User: The target is the YlbF family regulator from a Bacillota bacterium.

Target sequence: MIKEKAAELAAAIKESEEYKGLQSARARVKLDPNASDLLDRLQLLQEKIIGLQQQGQAITQEVVEELRTLEGQMQLNLTLRHMVESQQKFEDLMDGVNQILAETLN

Starting binder sequence: SVRRLLRGQRRVLERYAPPELTRRIMEPLQRAARIAAFLLEDVPDAAEAERRSIQFIGAHFVVRVQEELKGDPEKAQRIIEAGQRVAREELARV

Here is the predicted structure of the unmutated complex.
């Protein structure tokens, strides 16, 4: 009974405009070489930052500037902006579902 | 999780900073977290993907606080120390 209702809920979520829009936006990112390049650069920067922290080293001004530059470039990329907006819309849907459960179960 | 990290970081900022400053710091972090979620969707080791996201967003918080609070380094350091504690706690849960 509970597992059957959970499966029905999952199916409804997958049919939602929010879920479909997110999946479409993610596919567009993978097909956009400029967006993909920005994401590759972000991943390398993430690895650099994590390495500095593991070594107990301060995050350098060079790294700060690289992060700021990359952040600005990602904000100018329409494919990445759309994906971020689609992710937020899907999160809002899921927050609504979770809120109903929380209110009902008290 | 990264969402729980962001809530903890926001709570730290709300103790020490006005709403406008809190928003200026947290909005870029929320965007970065959404992009990180996409990057890590295809990573086969989900726990490692989550650890990397928590570490990155934790460090990104430090950068944003340092930049926004250049004029008040003592307050910036208090916020950073509290935020780093939140990040360590979230990392331990992974």
């Amino acid at each position: 009974m509970i597992k059957e209702k959970a499966a029905e809920l999952a199916a409804a979520i997958k049919e939602s405009e929010e879920y479909k829009g997110l999946q479409s936006a993610r596919a567009r990112v993978k097909l956009d070489p400029n967006a993909s390049d920005l994401l590759d650069r972000l991943q390398l920067l993430q690895e650099k930052i994590i390495g500095l922290q593991q070594q107990g080293q301060a995050i350098t001004q060079e790294v700060v500037e690289e992060l700021r530059t990359l952040e600005g470039q990602m904000q100018l990329n329409l494919t990445l902006r759309h994906m971020v907006e689609s992710q937020q819309k899907f999160e809002d849907l899921m927050d609504g579902v979770n809120q109903i459960l929380a209110e009902t179960l008290n | 999780s990264v969402r729980r990290l962001l809530r903890g970081q926001r709570r730290v900022l709300e103790r020490y900073a006005p709403p406008e400053l809190t928003r200026r710091i947290m909005e870029p972090l929320q965007r970065a977290a959404r992009i990180a979620a996409f990057l890590l969707e295809d990573v086969p080791d989900a726990a490692e993907a989550e650890r990397r996201s928590i570490q990155f967003i934790g460090a990104h918080f430090v950068v944003r606080v340092q930049e926004e609070l250049k004029g008040d380094p003592e307050k910036a350091q208090r916020i950073i120390e509290a935020g780093q504690r939140v990040a360590r706690e979230e990392l331990a849960r992974v």

Reply: Every structure and outcome here reflects how a prediction model sees the interface, and none is a laboratory measurement.

User: What does the swap E67A, in the binder's third helix, do?

Reply: It is predicted to improve binding and joins the baseline. E67 lies against target V64 and forms a salt bridge with R68, whereas alanine only grazes both. The benefit may arise elsewhere: binder E41 gains a salt bridge to target K30 and binder H60 a hydrogen bond to target Q46, though other contacts disappear.

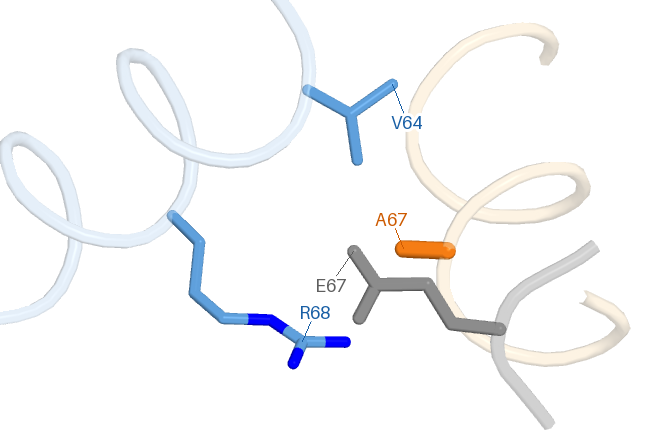
E67A beside target V64 and R68, with the old side chain gray, the new one orange and target residues blue. Only one of the repeated predictions is pictured each time, with dashes for its possible hydrogen bonds; some don't hold up in repeat predictions, and the text doesn't count them.

User: What about L39Q in the second helix?

Reply: This step is predicted to be neutral, so the baseline keeps leucine. Binder L39 rests against the target's L39 and Q43; glutamine instead hydrogen-bonds to target Q46 and the backbone of target L39. Binder H60 loses its own bond to Q46, so gains and losses may cancel.

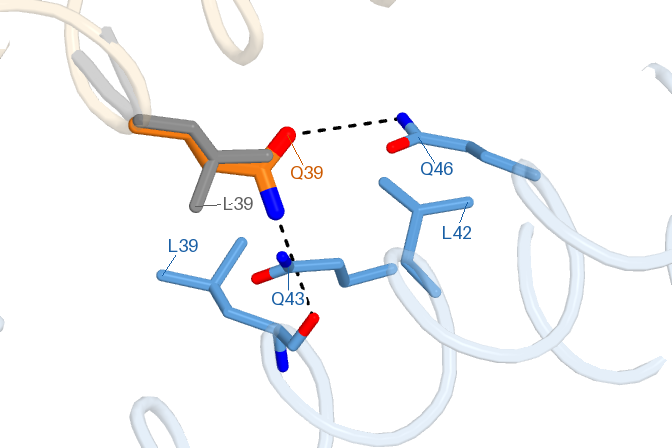
Binder L39Q with target L39, L42, Q43 and Q46.

User: How does R34S, in the same helix, fare?

Reply: It is predicted to impair binding and is dropped. The long arginine runs along target V84, Q87, Q88 and E91, pairing its positive charge with E91. Serine retains only Q87, suggesting that reach, charge or both matter here.

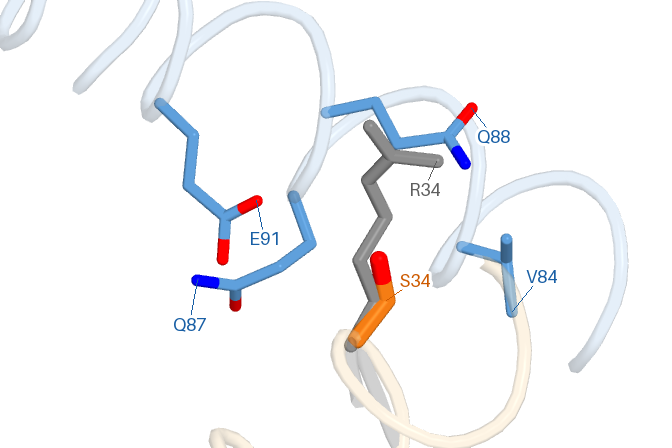
R34S with target V84, Q87, Q88 and E91.

User: And F38Y, a turn further along?

Reply: Binding is predicted to be unchanged, and F38 stays. Either ring sits among target R26, V29, K30, L39 and M83. The shared aromatic surface probably does the work, with tyrosine's hydroxyl adding little.

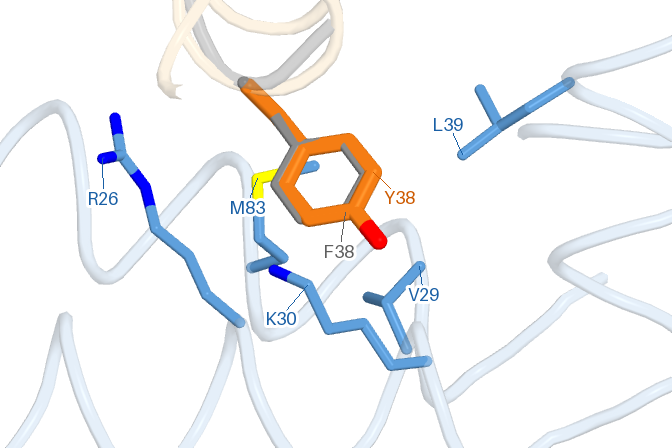
F38Y among target R26, V29, K30, L39 and M83.

User: What happens with I57V in the third helix?

Reply: The swap is predicted to be neutral and is not kept. Neither side chain makes lasting contact with the target, which may be why removing one carbon has so little effect.

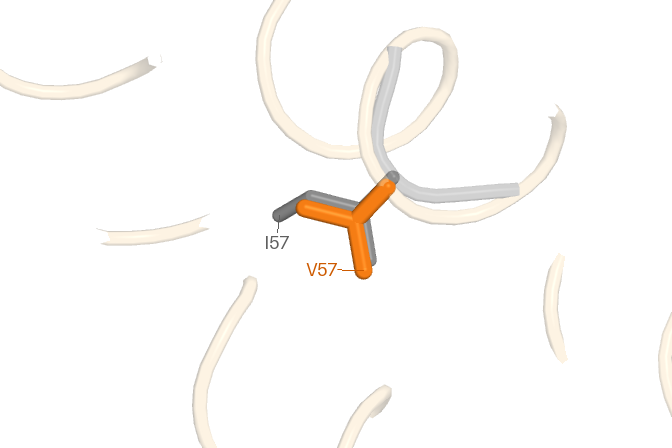
I57V, with no target residue near enough to draw.

User: What does E41S do in the loop after the second helix?

Reply: It is predicted to leave binding about the same, so E41 remains. Glutamate forms salt bridges with target R26 and K30, while serine just brushes R26. Such pairs can be worth little when water competes for the charges, one possible explanation here.

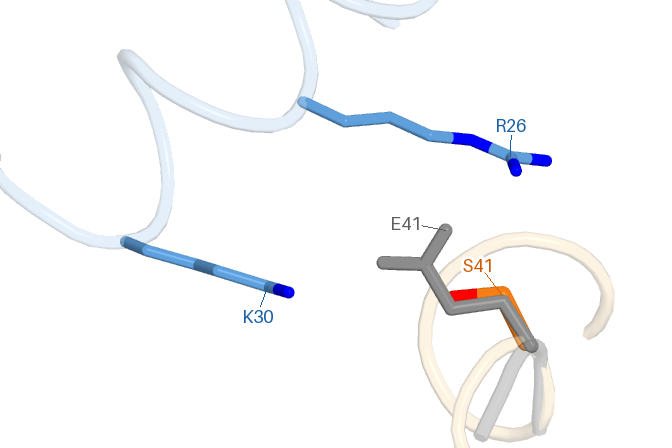
E41S with target R26 and K30.

User: How about A37S in the second helix?

Reply: This is predicted to be neutral, and the baseline holds. Alanine lies at the edge of contact with target R26 and Q87, and serine adds a hydrogen bond to R26. That bond may only repay the cost of taking the hydroxyl out of water.

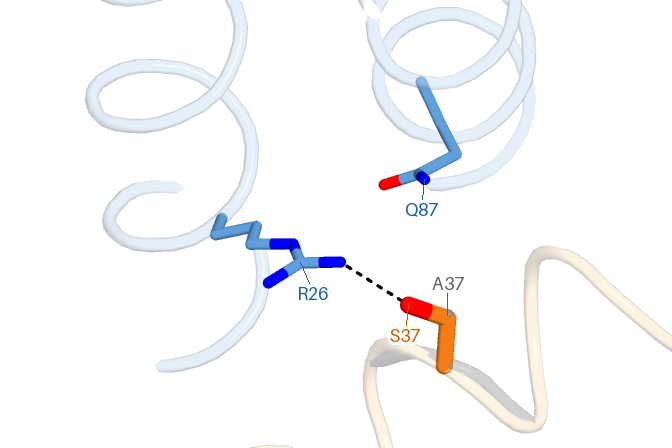
A37S with target R26 and Q87.

User: What is the effect of H60L in the third helix?

Reply: It is predicted to be deleterious, so H60 stays. Histidine hydrogen-bonds to target Q46 and E71 while fitting against Q46 and L67. Leucine keeps the nonpolar contact with L67 but cannot make either bond. Binder R31 gains a salt bridge to target E71, yet this apparently does not replace a polar ring linking both partners.

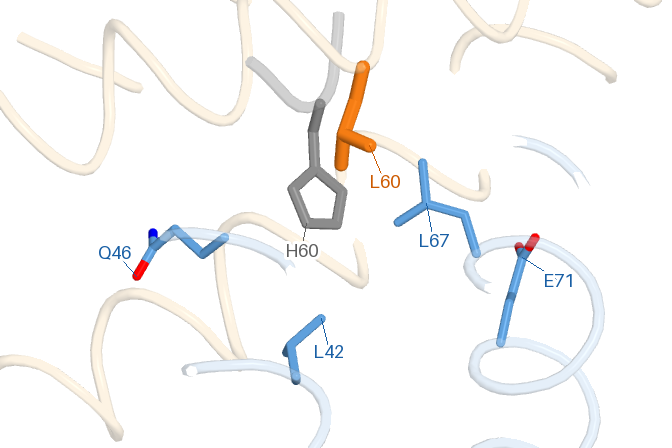
H60L with target L42, Q46, L67 and E71.

User: Back in the second helix, what does R34N do?

Reply: Asparagine is predicted to impair binding and is set aside. It touches target Q87 and Q88 and hydrogen-bonds to Q88, but gives up arginine's contact with V84 and salt bridge with E91. A short, neutral amide seems an incomplete substitute.

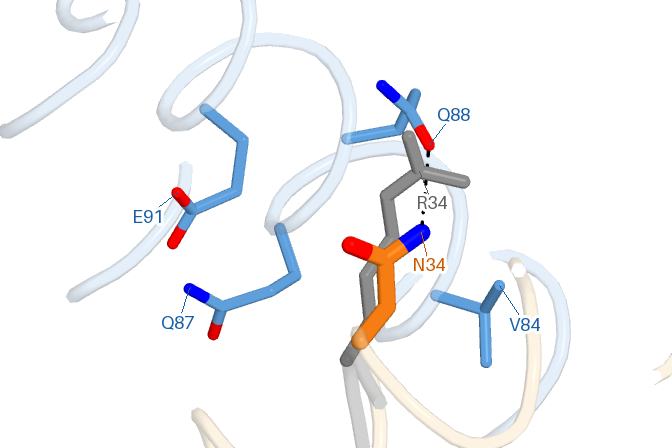
R34N with target V84, Q87, Q88 and E91.

User: And R34D?

Reply: This swap is predicted to be strongly deleterious, and R34 remains. Aspartate meets target V84 and Q87 and hydrogen-bonds to Q88. Like serine and asparagine, it loses the salt bridge to target E91, but it also brings a negative charge toward that glutamate, which plausibly explains the larger penalty.

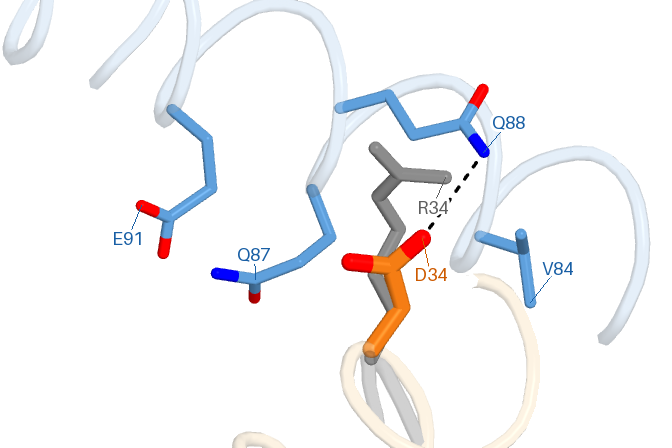
R34D with target V84, Q87, Q88 and E91.

User: How does V63I, in the third helix, compare with the baseline?

Reply: It is predicted to impair binding, so valine is retained. V63 nestles against target I49, V64 and L67. Isoleucine keeps V64 and L67 but trades I49 for I59. Both side chains suit a nonpolar patch, so the difficulty may be fitting the extra carbon.

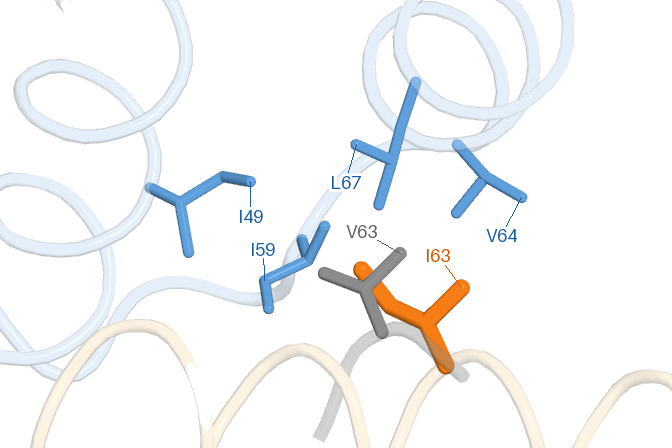
V63I with target I49, I59, V64 and L67.

User: What about Q66T, further along that helix?

Reply: The step is predicted to be neutral, leaving Q66 in place. Glutamine hydrogen-bonds to the backbone of I59 in a target loop, while the shorter threonine leans on target V64. The two interactions may be of similar value.

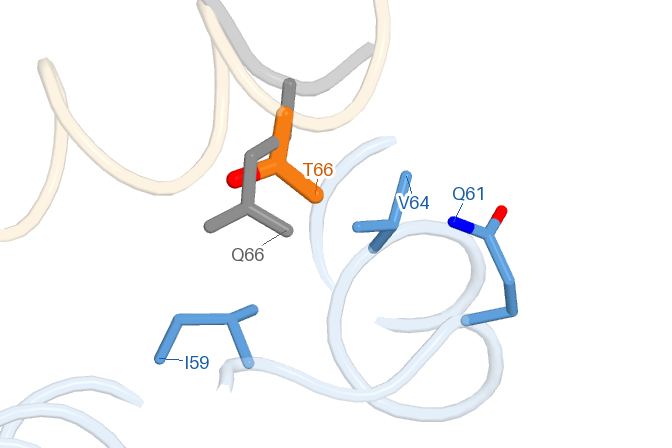
Q66T with target I59, Q61 and V64.

User: What does V63M do?

Reply: It is predicted to impair binding severely and is not kept. Of valine's target partners I49, V64 and L67, methionine retains only V64, and binder H60 also loses its hydrogen bond to target Q46. Together with V63I, this suggests a compact site that accommodates larger side chains poorly, especially a long, flexible one.

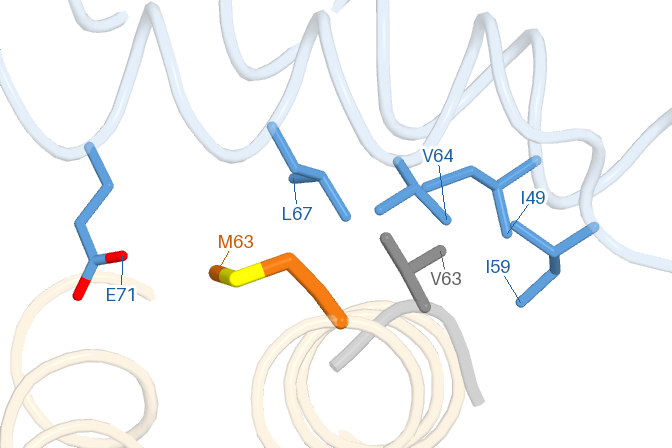
V63M with target I49, I59, V64, L67 and E71.

User: And R64H at the neighboring binder position?

Reply: This swap is predicted to be beneficial and joins E67A in the baseline. Arginine forms a salt bridge with target E71 but also sits close to the positive target R68. Histidine, usually uncharged, still engages E71 through a hydrogen bond, so it probably relieves repulsion while keeping a polar partner.

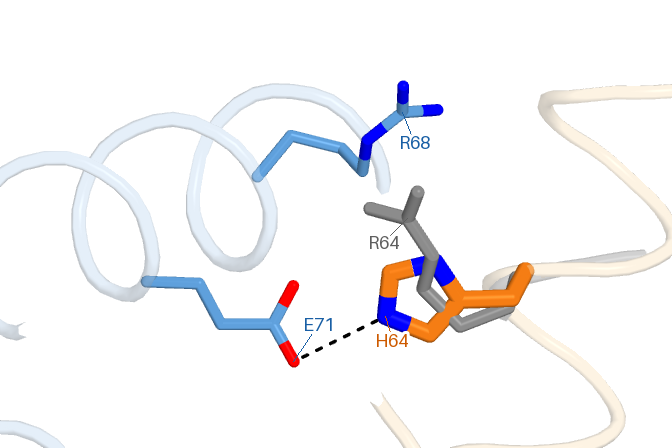
R64H with target R68 and E71.

User: What comes of F56P, earlier in the third helix?

Reply: Proline is predicted to improve binding and is carried forward. F56 contacts target L42 and Q46, with a backbone hydrogen bond to Q46, whereas P56 sits against Q46 and I50. Binder Q55 also gains contact with target I50, and binder A59 with target I49. Proline often disrupts helices, but here replacing the bulky ring may let this stretch settle closer to the target.

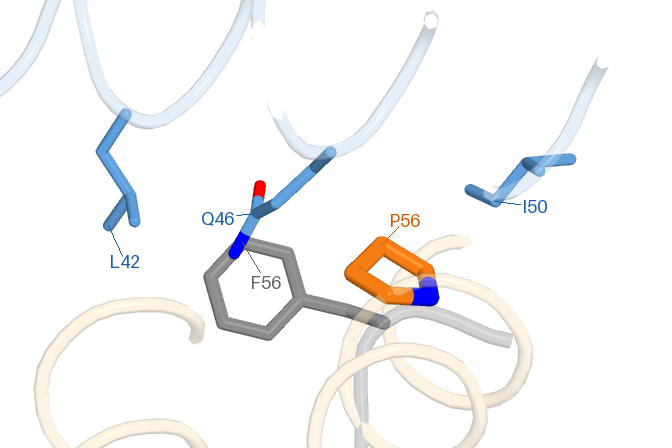
F56P with target L42, Q46 and I50.

User: How does Q55S, next to it, fare?

Reply: It is predicted to be strongly deleterious, so the baseline keeps Q55. Glutamine lies against target I50, but with serine the binder cannot be placed reliably on the target. A shorter side chain might lose that support, though there are no trustworthy new contacts to explain so large an effect.

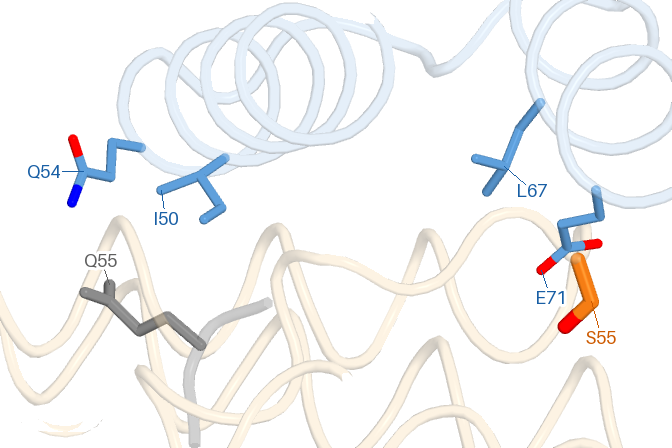
Q55S overlaid on the baseline's pose, with target I50, Q54, L67 and E71.

User: Which design comes out best overall?

Reply: The one carrying E67A, R64H and F56P. Together these swaps are predicted to improve binding greatly over the start, and the interface is modelled with confidence.

Final binder sequence: SVRRLLRGQRRVLERYAPPELTRRIMEPLQRAARIAAFLLEDVPDAAEAERRSIQPIGAHFVVHVQAELKGDPEKAQRIIEAGQRVAREELARV

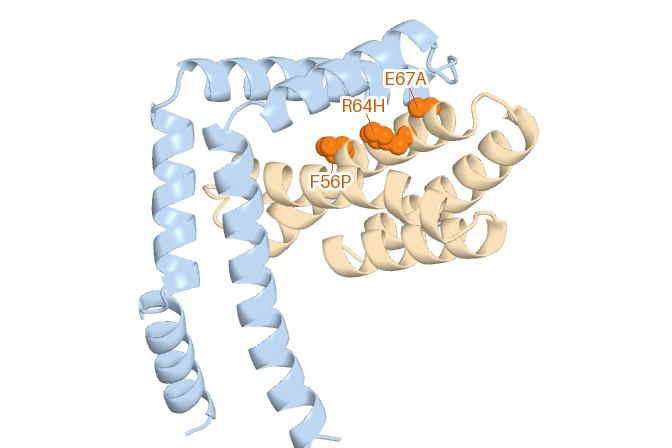
The whole final complex, with the target pale blue, the binder pale orange and side chains that differ from the start as orange spheres.

User: What does this target want from a binder?

Reply: On the binder's second helix, the predictions favor a long, positive side chain at 34, reaching target E91, and an aromatic ring at 38, where phenylalanine and tyrosine do equally well. Binder R31 and I35 meet the target around M74, Q75 and V84, though no swap tests them.

On the third helix, they favor glutamine at 55 and proline over phenylalanine at 56, both beside target I50. They also prefer histidine at 60 to link target Q46 and E71, and compact valine at 63 against target V64 and L67. Near target R68 and E71, histidine is favored over arginine at 64, and alanine over glutamate at 67. Binder positions 37, 39, 41, 57 and 66 tolerate the one alternative tried at each.

The predictions argue against short or acidic residues at 34, leucine at 60, extra bulk at 63 and serine at 55. A salt bridge or hydrogen bond alone does not assure better predicted binding; its worth seems to depend on fit and neighboring charges.